Student: A tyrosine stands out on one of the target's helices, amid a site rich in lysines. The target is large ribosomal subunit protein bL9 from Alphaproteobacteria, possibly just one domain of it, and the binder is a 94-residue minibinder.

Target sequence: MKVILTTNIKKLGKVGDLVQVKDGFARNYLLPKKMALRNTQNNIEHFEKIKDEIQEKENKRKENALNLIETLKKTKIEFKKESDEKKQLYGSVSKKEIQLFLEEKEIKLLSDDIKILEPIRSLGEHIIEVNPYEGINEKIKVFVKKN

Starting binder: SESGLTPEQRILLRNLRILQDGYEEYLENPEIVESGGYSEEEIKEFFEDLGDNEATLAKVYSMSDAEFEAYVEANPSLFEELENKIEDFYILLQ

Folding the sequences together gives this model.
């Protein structure tokens, strides 16, 4: 099914894009949630009438993502973990743990916006990547200390 | 008092059940999950992350409308996270 996006969706497209999607995705998610319109002439005309308003909403989402990145750069992400004699953790630091740490600091970042580049399984400094908005990626430091 | 779910809650419940069905399918046979451009490692990572929600998805699958409404309203951050997992599931399987 071809649909016209009415919001930016990471890994799919931008507002106004005509995209081909599976019918289940359109019928169960995109169309009912008003994140896309069926590719009809009436919907094209309707989209043209409201596209400036939709684009301004996306610009605000982008600004919020940039502000989040600036806040993250000022935030020290630090975990205290048990380790062996070789400074290896008994498990790893997960995306969920990072999300929960940030949530305690009143920073809202979903685990899906976090990419752990290399498994965090040792004491010391690690790098993660955050992608809170399409095209906005930043590398952030995570520190692991021994209890 | 409302006797049923809002349209938004109905959509969410339906997609959570679809997500749970997809999760169980992956566990039974990982090789049959097809993706439009995602690697086996990316698919595996998605479903491994989704495993952290296994108990929640199983619980939600059999909830009544009233139980689900109360559960969503009490746990807004959890269901915002699950909404994003639903979206990623659909994108992954394109």
């Amino acid at each position: 099914m071809k649909v016209i996006l009415t919001t930016n969706i990471k890994k799919l497209g931008k507002v106004g894009d005509l995209v081909q999607v599976k019918d289940g995705f359109a019928r169960n998610y995109l169309l009912p949630k008003k994140m896309a319109l069926r590719n009809t002439q009436n919907n094209i005309e309707h989209f043209e009438k409201i596209k400036d308003e939709i684009q301004e909403k996306e610009n605000k989402r982008k600004e919020n993502a940039l502000n989040l990145i600036e806040t993250l750069k000022k935030t020290k992400i630090e975990f205290k973990k048990e380790s062996d004699e070789k400074k290896q953790l008994y498990g790893s630091v997960s995306k969920k743990e990072i999300q929960l740490f940030l949530e305690e600091k009143e920073i809202k970042l979903l685990s899906d916006d976090i990419k752990i580049l290399e498994p965090i399984r040792s004491l010391g400094e690690h790098i993660i990547e955050v992608n809170p908005y399409e095209g906005i990626n930043e590398k952030i430091k995570v520190f692991v200390k021994k209890n | 008092s409302e006797s049923g779910l809002t349209p938004e809650q109905r959509i969410l419940l339906r997609n959570l059940r679809i997500l749970q069905d997809g999760y169980e399918e992956y566990l039974e046979n990982p090789e049959i999950v097809e993706s439009g451009g995602y690697s086996e490692e990316e698919i595996k990572e998605f479903f491994e992350d989704l495993g952290d929600n296994e108990a929640t998805l199983a619980k939600v699958y059999s909830m009544s409308d009233a139980e689900f409404e109360a559960y969503v309203e009490a746990n807004p951050s959890l269901f915002e996270e699950l909404e994003n997992k639903i979206e990623d599931f659909y994108i992954l399987l394109q």

How do they meet?

Tutor: All the structures and binding effects here are predicted by computation, and none is measured. That tyrosine is the target's Tyr29. The binder's fourth helix lies across it and nearby Phe25, with polar side chains reaching toward the target's Lys33, Lys108 and Asp112. The binder's first helix meets the target's Asn28 and Pro32. Each variant is compared with the reference, the best design so far, which at first is the starting binder.

Student: What does I91Y do, in the fourth helix?

Tutor: It is predicted to be severely damaging. The binder's Ile91 rests against the target's Phe25, and with tyrosine there the model cannot place the binder reliably. A larger ring with a polar tip may not fit where the compact, branched side chain does.

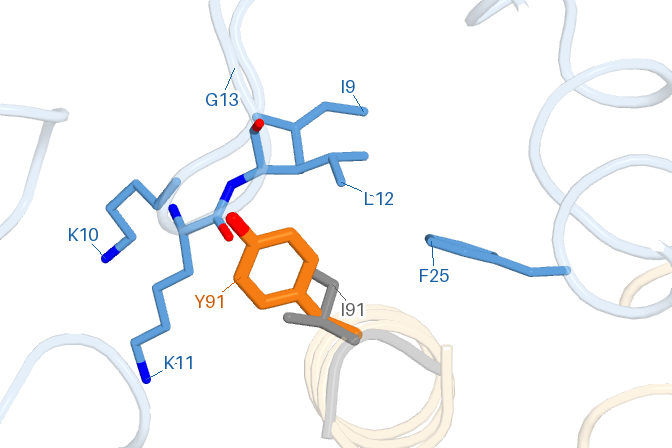
I91Y overlaid on the reference pose near the target's Phe25 and Ile9, with the old side chain gray, the new one orange and target residues blue. These views use one predicted model apiece and draw its polar contacts as dashes; the text counts only contacts that most of the models share.

Student: And E83Q+I91W, in the same helix?

Tutor: This variant is far less likely to bind, by the model. The binder's Glu83 gives up the charge it uses to pair with the target's Lys33, Ile91 becomes much bulkier, and no dependable arrangement emerges. Crowding beside Phe25 would fit the tyrosine result, but the two mutations cannot be separated here.

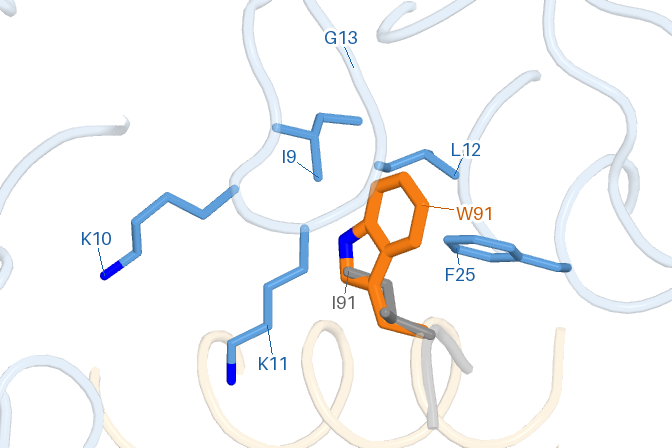
I91W overlaid on the reference pose, with the target's Phe25, Ile9 and Leu12.

Student: What about E83M alone?

Tutor: It is predicted to be tolerated, with no real change. Methionine loses the salt bridge to the target's Lys33 but lies against both that lysine and Tyr29. Elsewhere, the binder's Arg14 settles against the target's Asn28, and its Glu81 loses a hydrogen bond to Ser111. Nonpolar contact seems able to make up for the charge pair. The reference stays.

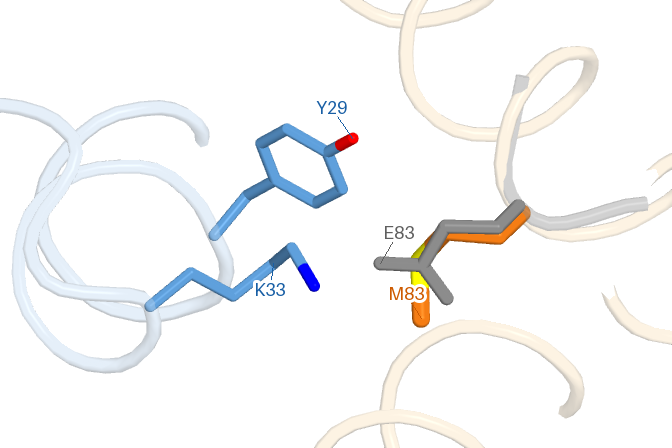
E83M with the target's Tyr29 and Lys33.

Student: How does N84A+Y90L fare, also in the fourth helix?

Tutor: The pair is predicted to be highly damaging. In the reference, the binder's Asn84 only grazes the target's Leu110 and Asp112, while Tyr90 lies against both Phe25 and Tyr29. The variant's placement is too uncertain to read contacts from. Losing a broad ring between two aromatics is a plausible cause, though alanine could contribute.

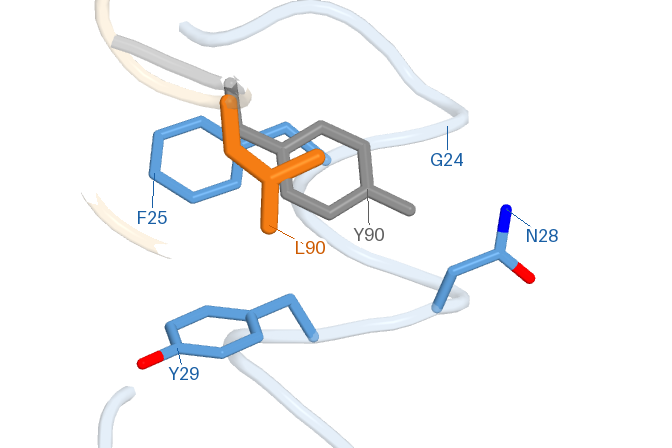
Y90L overlaid on the reference pose, with the target's Phe25, Asn28 and Tyr29.

Student: What happens with Y38L, in a binder loop?

Tutor: By the model, binding is about as likely as before. Tyr38 just brushes the target's Lys11, and leucine makes no lasting contact. That fringe contact appears to matter little, and the reference is unchanged.

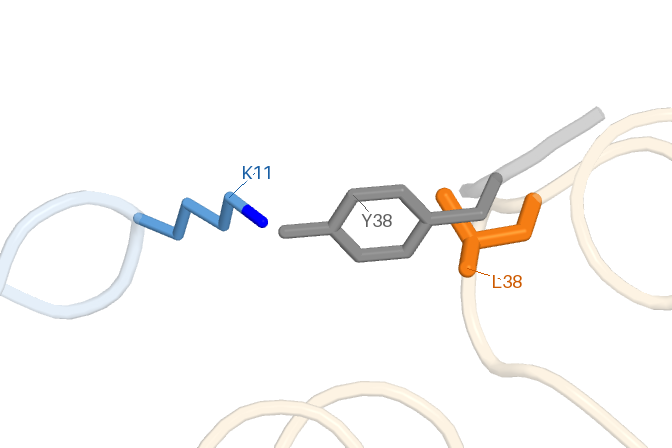
Y38L with the target's Lys11.

Student: And N15H+E45D, in the first and second helices?

Tutor: Binding becomes much less likely, by the model. The binder's Asn15 hydrogen-bonds to the backbone of the target's Asn28, whereas Glu45 has no regular partner on the target. The variant has no trustworthy docked position. Histidine may spoil the geometry of that bond, but aspartate also suits a helix less well than glutamate, so either could be responsible.

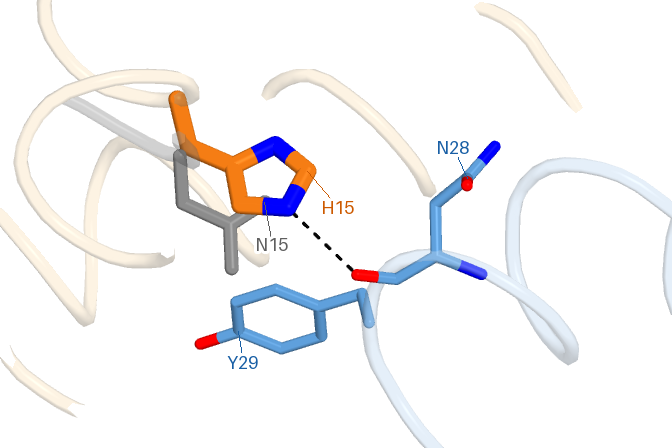
N15H with the target's Asn28 and Tyr29.

Student: What comes of I11M+Y90L, in the first and fourth helices?

Tutor: Severe damage is predicted. The binder's Ile11 sits against the target's Pro32 and Lys33, and Tyr90 against the aromatic pair. With both replaced, the model finds no convincing complex. Both variants containing Y90L do very badly, which casts suspicion on it, although neither tests it alone.

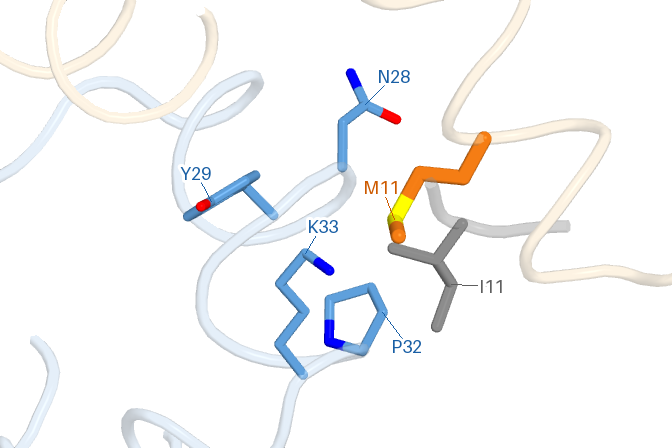
I11M with the target's Pro32, Lys33 and Tyr29.

Student: What about E87L, in the fourth helix?

Tutor: It is predicted to be advantageous. The binder's Glu87 lies against the target's Ile9 and Tyr29 and hydrogen-bonds to the tyrosine. Leucine keeps contact with both and adds Phe25, while the binder's Glu83 takes over hydrogen bonding to Tyr29. This largely nonpolar patch probably prefers a hydrocarbon to a charge that must shed its water. The variant becomes the reference.

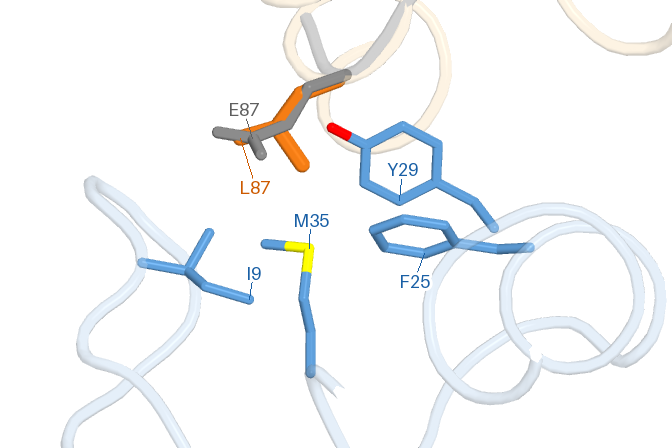
E87L with the target's Ile9, Phe25, Tyr29 and Met35.

Student: With Leu87 in place, what does E83D do?

Tutor: The variant is more likely to bind, by the model. Aspartate retains glutamate's hydrogen bond to the target's Tyr29 and its salt bridge to Lys33. It also nestles against Tyr29 and adds a hydrogen bond to it involving the backbone, while the binder's Asn84 gains one to the target's Asp112. The shorter side chain may let the helix sit more snugly. E83D joins E87L in the reference.

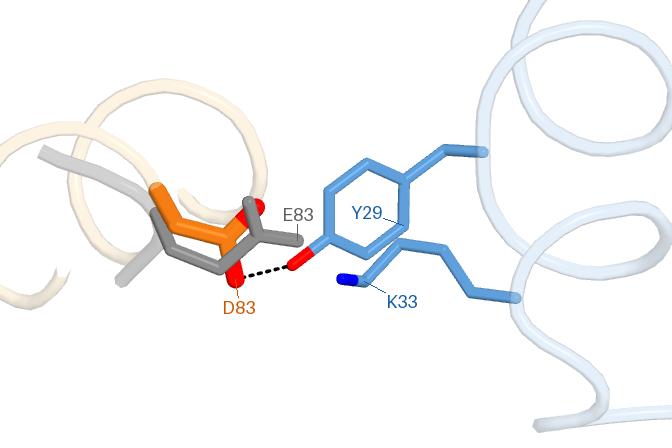
E83D with the target's Tyr29 and Lys33.

Student: And L93V, at the end of that helix?

Tutor: That is predicted to be damaging. Valine keeps the backbone hydrogen bond that Leu93 makes to the target's Lys22, yet the binder's Glu81, several turns away, loses contact with the target's Leu110 and some of its hold on Ser111. The local contacts do not explain this. Valine's poorer fit in helices could play a part.

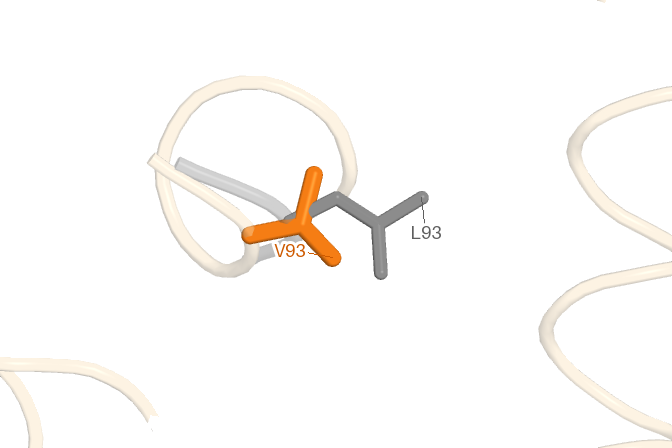
L93V, with no target residue close enough to be drawn.

Student: What does D83R do?

Tutor: By the model, it makes binding less likely. Arginine loses aspartate's hydrogen bonds to the target's Tyr29 and the salt bridge to Lys33, and only skims the tyrosine. The binder's Glu81 also loosens from the target's Leu110 and Ser111. Since neutral methionine was tolerated here earlier, the trouble may be a long, positive side chain near a lysine, beyond the mere loss of an acid.

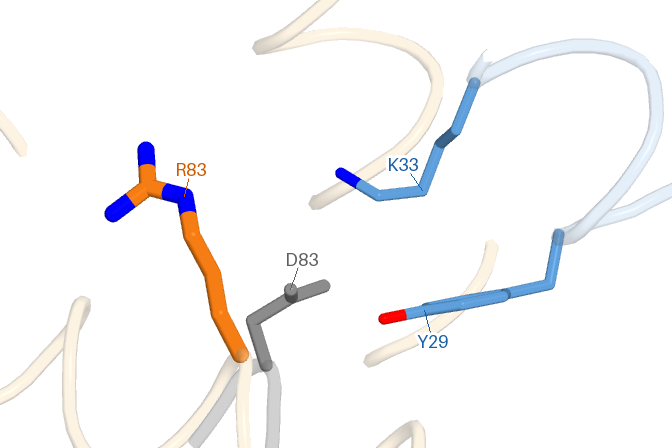
D83R with the target's Tyr29 and Lys33.

Student: How about N15E+E80Q, in the first and fourth helices?

Tutor: Together they are predicted to be very damaging. The binder's Glu15 forms a salt bridge with the target's Lys33 but gives up asparagine's bond to the Asn28 backbone. Gln80 still touches the target's Leu110 but loses the salt bridge to Lys108. The binder's Ile18 also leaves Asn28, and Glu81 loses its hydrogen bonds to Ser111. The new charge pair apparently cannot cover these losses, and neither mutation can be singled out.

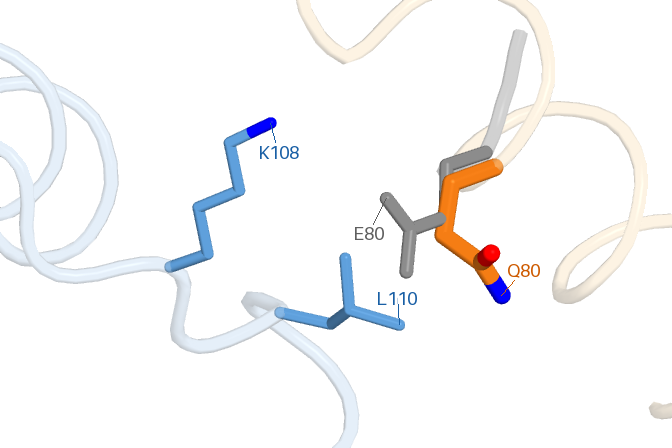
E80Q with the target's Lys108 and Leu110.

Student: What is the effect of N53V, in the second helix?

Tutor: The prediction is that it is damaging. Neither asparagine nor valine keeps up any contact with the target, so the interface offers no explanation. An effect on the binder's own fold is possible.

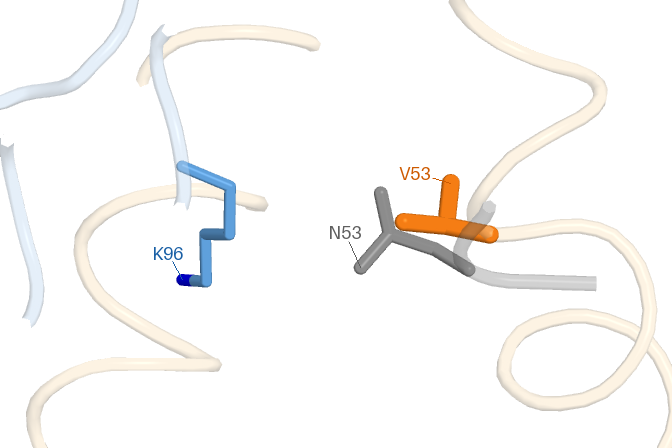
N53V with the target's Lys96.

Student: And D49E+D88S, in the second and fourth helices?

Tutor: This combination is predicted to be advantageous. In the reference, both binder aspartates sit near the target's Asp112, negative against negative. Glu49 remains near it, but reaches the target's Lys95, lying along it and forming a salt bridge. Ser88 replaces its repulsion with a hydrogen bond to Asp112. The binder's Lys85 also closes in on Asp112, while Glu81 slips off Leu110. Both mutations make chemical sense, and the credit belongs to the pair. Both enter the reference.

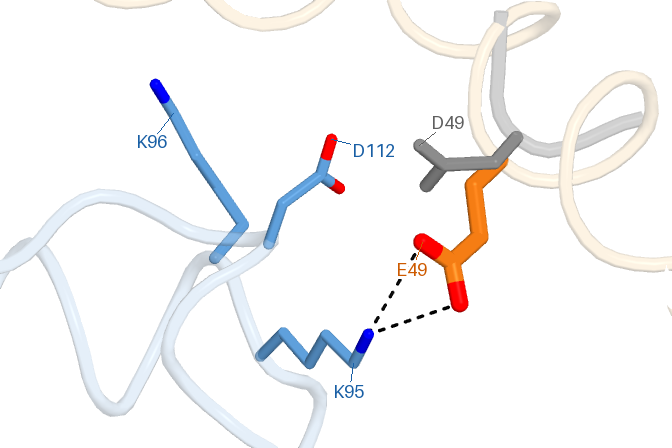
D49E with the target's Lys95, Lys96 and Asp112.

Student: What happens with Y38H, back in the loop?

Tutor: It is predicted to be tolerated, neither helping nor hurting. Histidine loses tyrosine's faint touch on the target's Lys11 and finds no other partner. As with leucine, the position seems peripheral, and the reference keeps Tyr38.

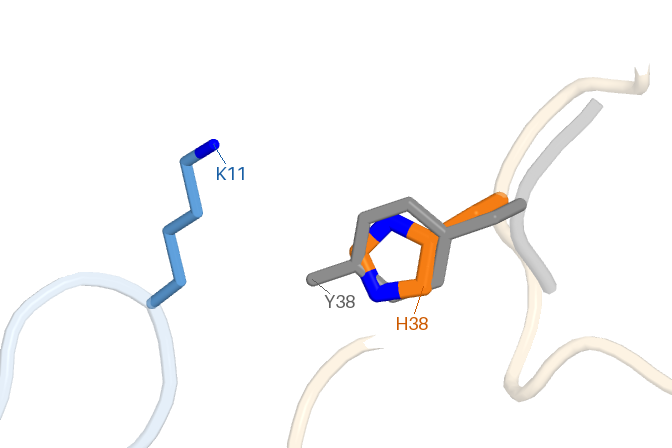
Y38H with the target's Lys11.

Student: And R14L, in the first helix?

Tutor: The modelled likelihood of binding is essentially unchanged. In this reference the binder's Arg14 hardly reaches the target's Asn28. Leucine rests against it, but the binder's Ile18 loses its own contact there, so the gain and loss may cancel. The mutation is not kept.

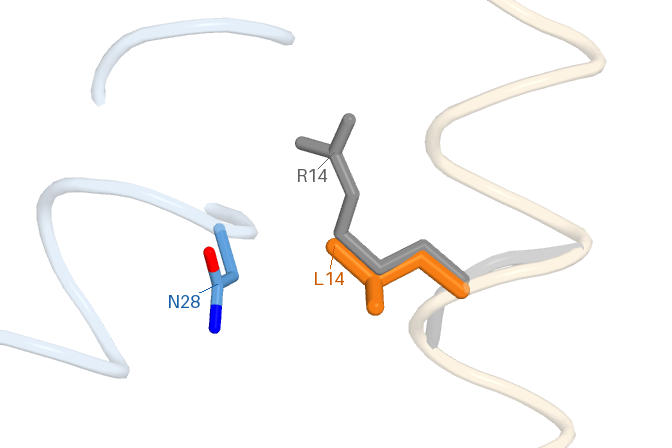
R14L with the target's Asn28.

Student: What does E49R do?

Tutor: It leaves the design less likely to bind, by the model. Arginine reverses the binder's charge, gaining a salt bridge to the target's Asp112 but facing Lys95 with repulsion instead of attraction. The binder's Asp83 also loses its backbone hydrogen bond with Tyr29, and Lys85 sits less closely against Asp112. Pairing with Lys95 seems the better use of this position, perhaps because Asp112 already has partners.

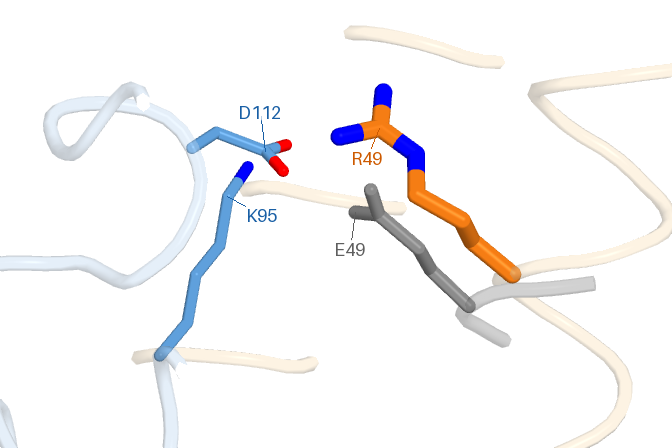
E49R with the target's Lys95 and Asp112.

Student: Which design comes out best overall?

Tutor: The one carrying D49E+E83D+E87L+D88S. By the model it is far more likely to bind than the starting binder, and its interface is predicted with confidence.

Final binder: SESGLTPEQRILLRNLRILQDGYEEYLENPEIVESGGYSEEEIKEFFEELGDNEATLAKVYSMSDAEFEAYVEANPSLFEELDNKILSFYILLQ

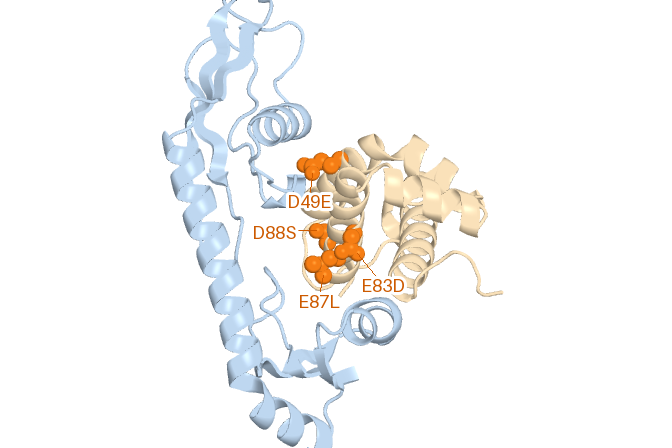
The whole final complex, with the target pale blue, the binder pale orange and side chains that differ from the start as orange spheres.

Student: So what does this target want from a binder?

Tutor: The predictions favor nonpolar cover for the target's Ile9, Phe25 and Tyr29, supplied by the binder's Ile86, Leu87, Tyr90 and Ile91. Leucine is preferred to glutamate at 87, and position 91 appears to need a compact side chain. Keeping the ring at 90 looks prudent, though that evidence comes from paired mutations.

Around this core, they favor a short acid at binder position 83 for the target's Tyr29 and Lys33, and the combination of glutamate at 49 for Lys95 with a small, neutral hydrogen-bonding residue at 88 for Asp112. The binder's Asn15 and Glu80 are worth retaining for the target's Asn28 backbone and Lys108, although they too change only in pairs. Binder positions 14 and 38 appear forgiving.

The predictions argue against large aromatics at 91, arginine at 49 or 83 beside the target's lysines, and valine at 53 or 93, where the side chains matter despite making no steady contact with the target.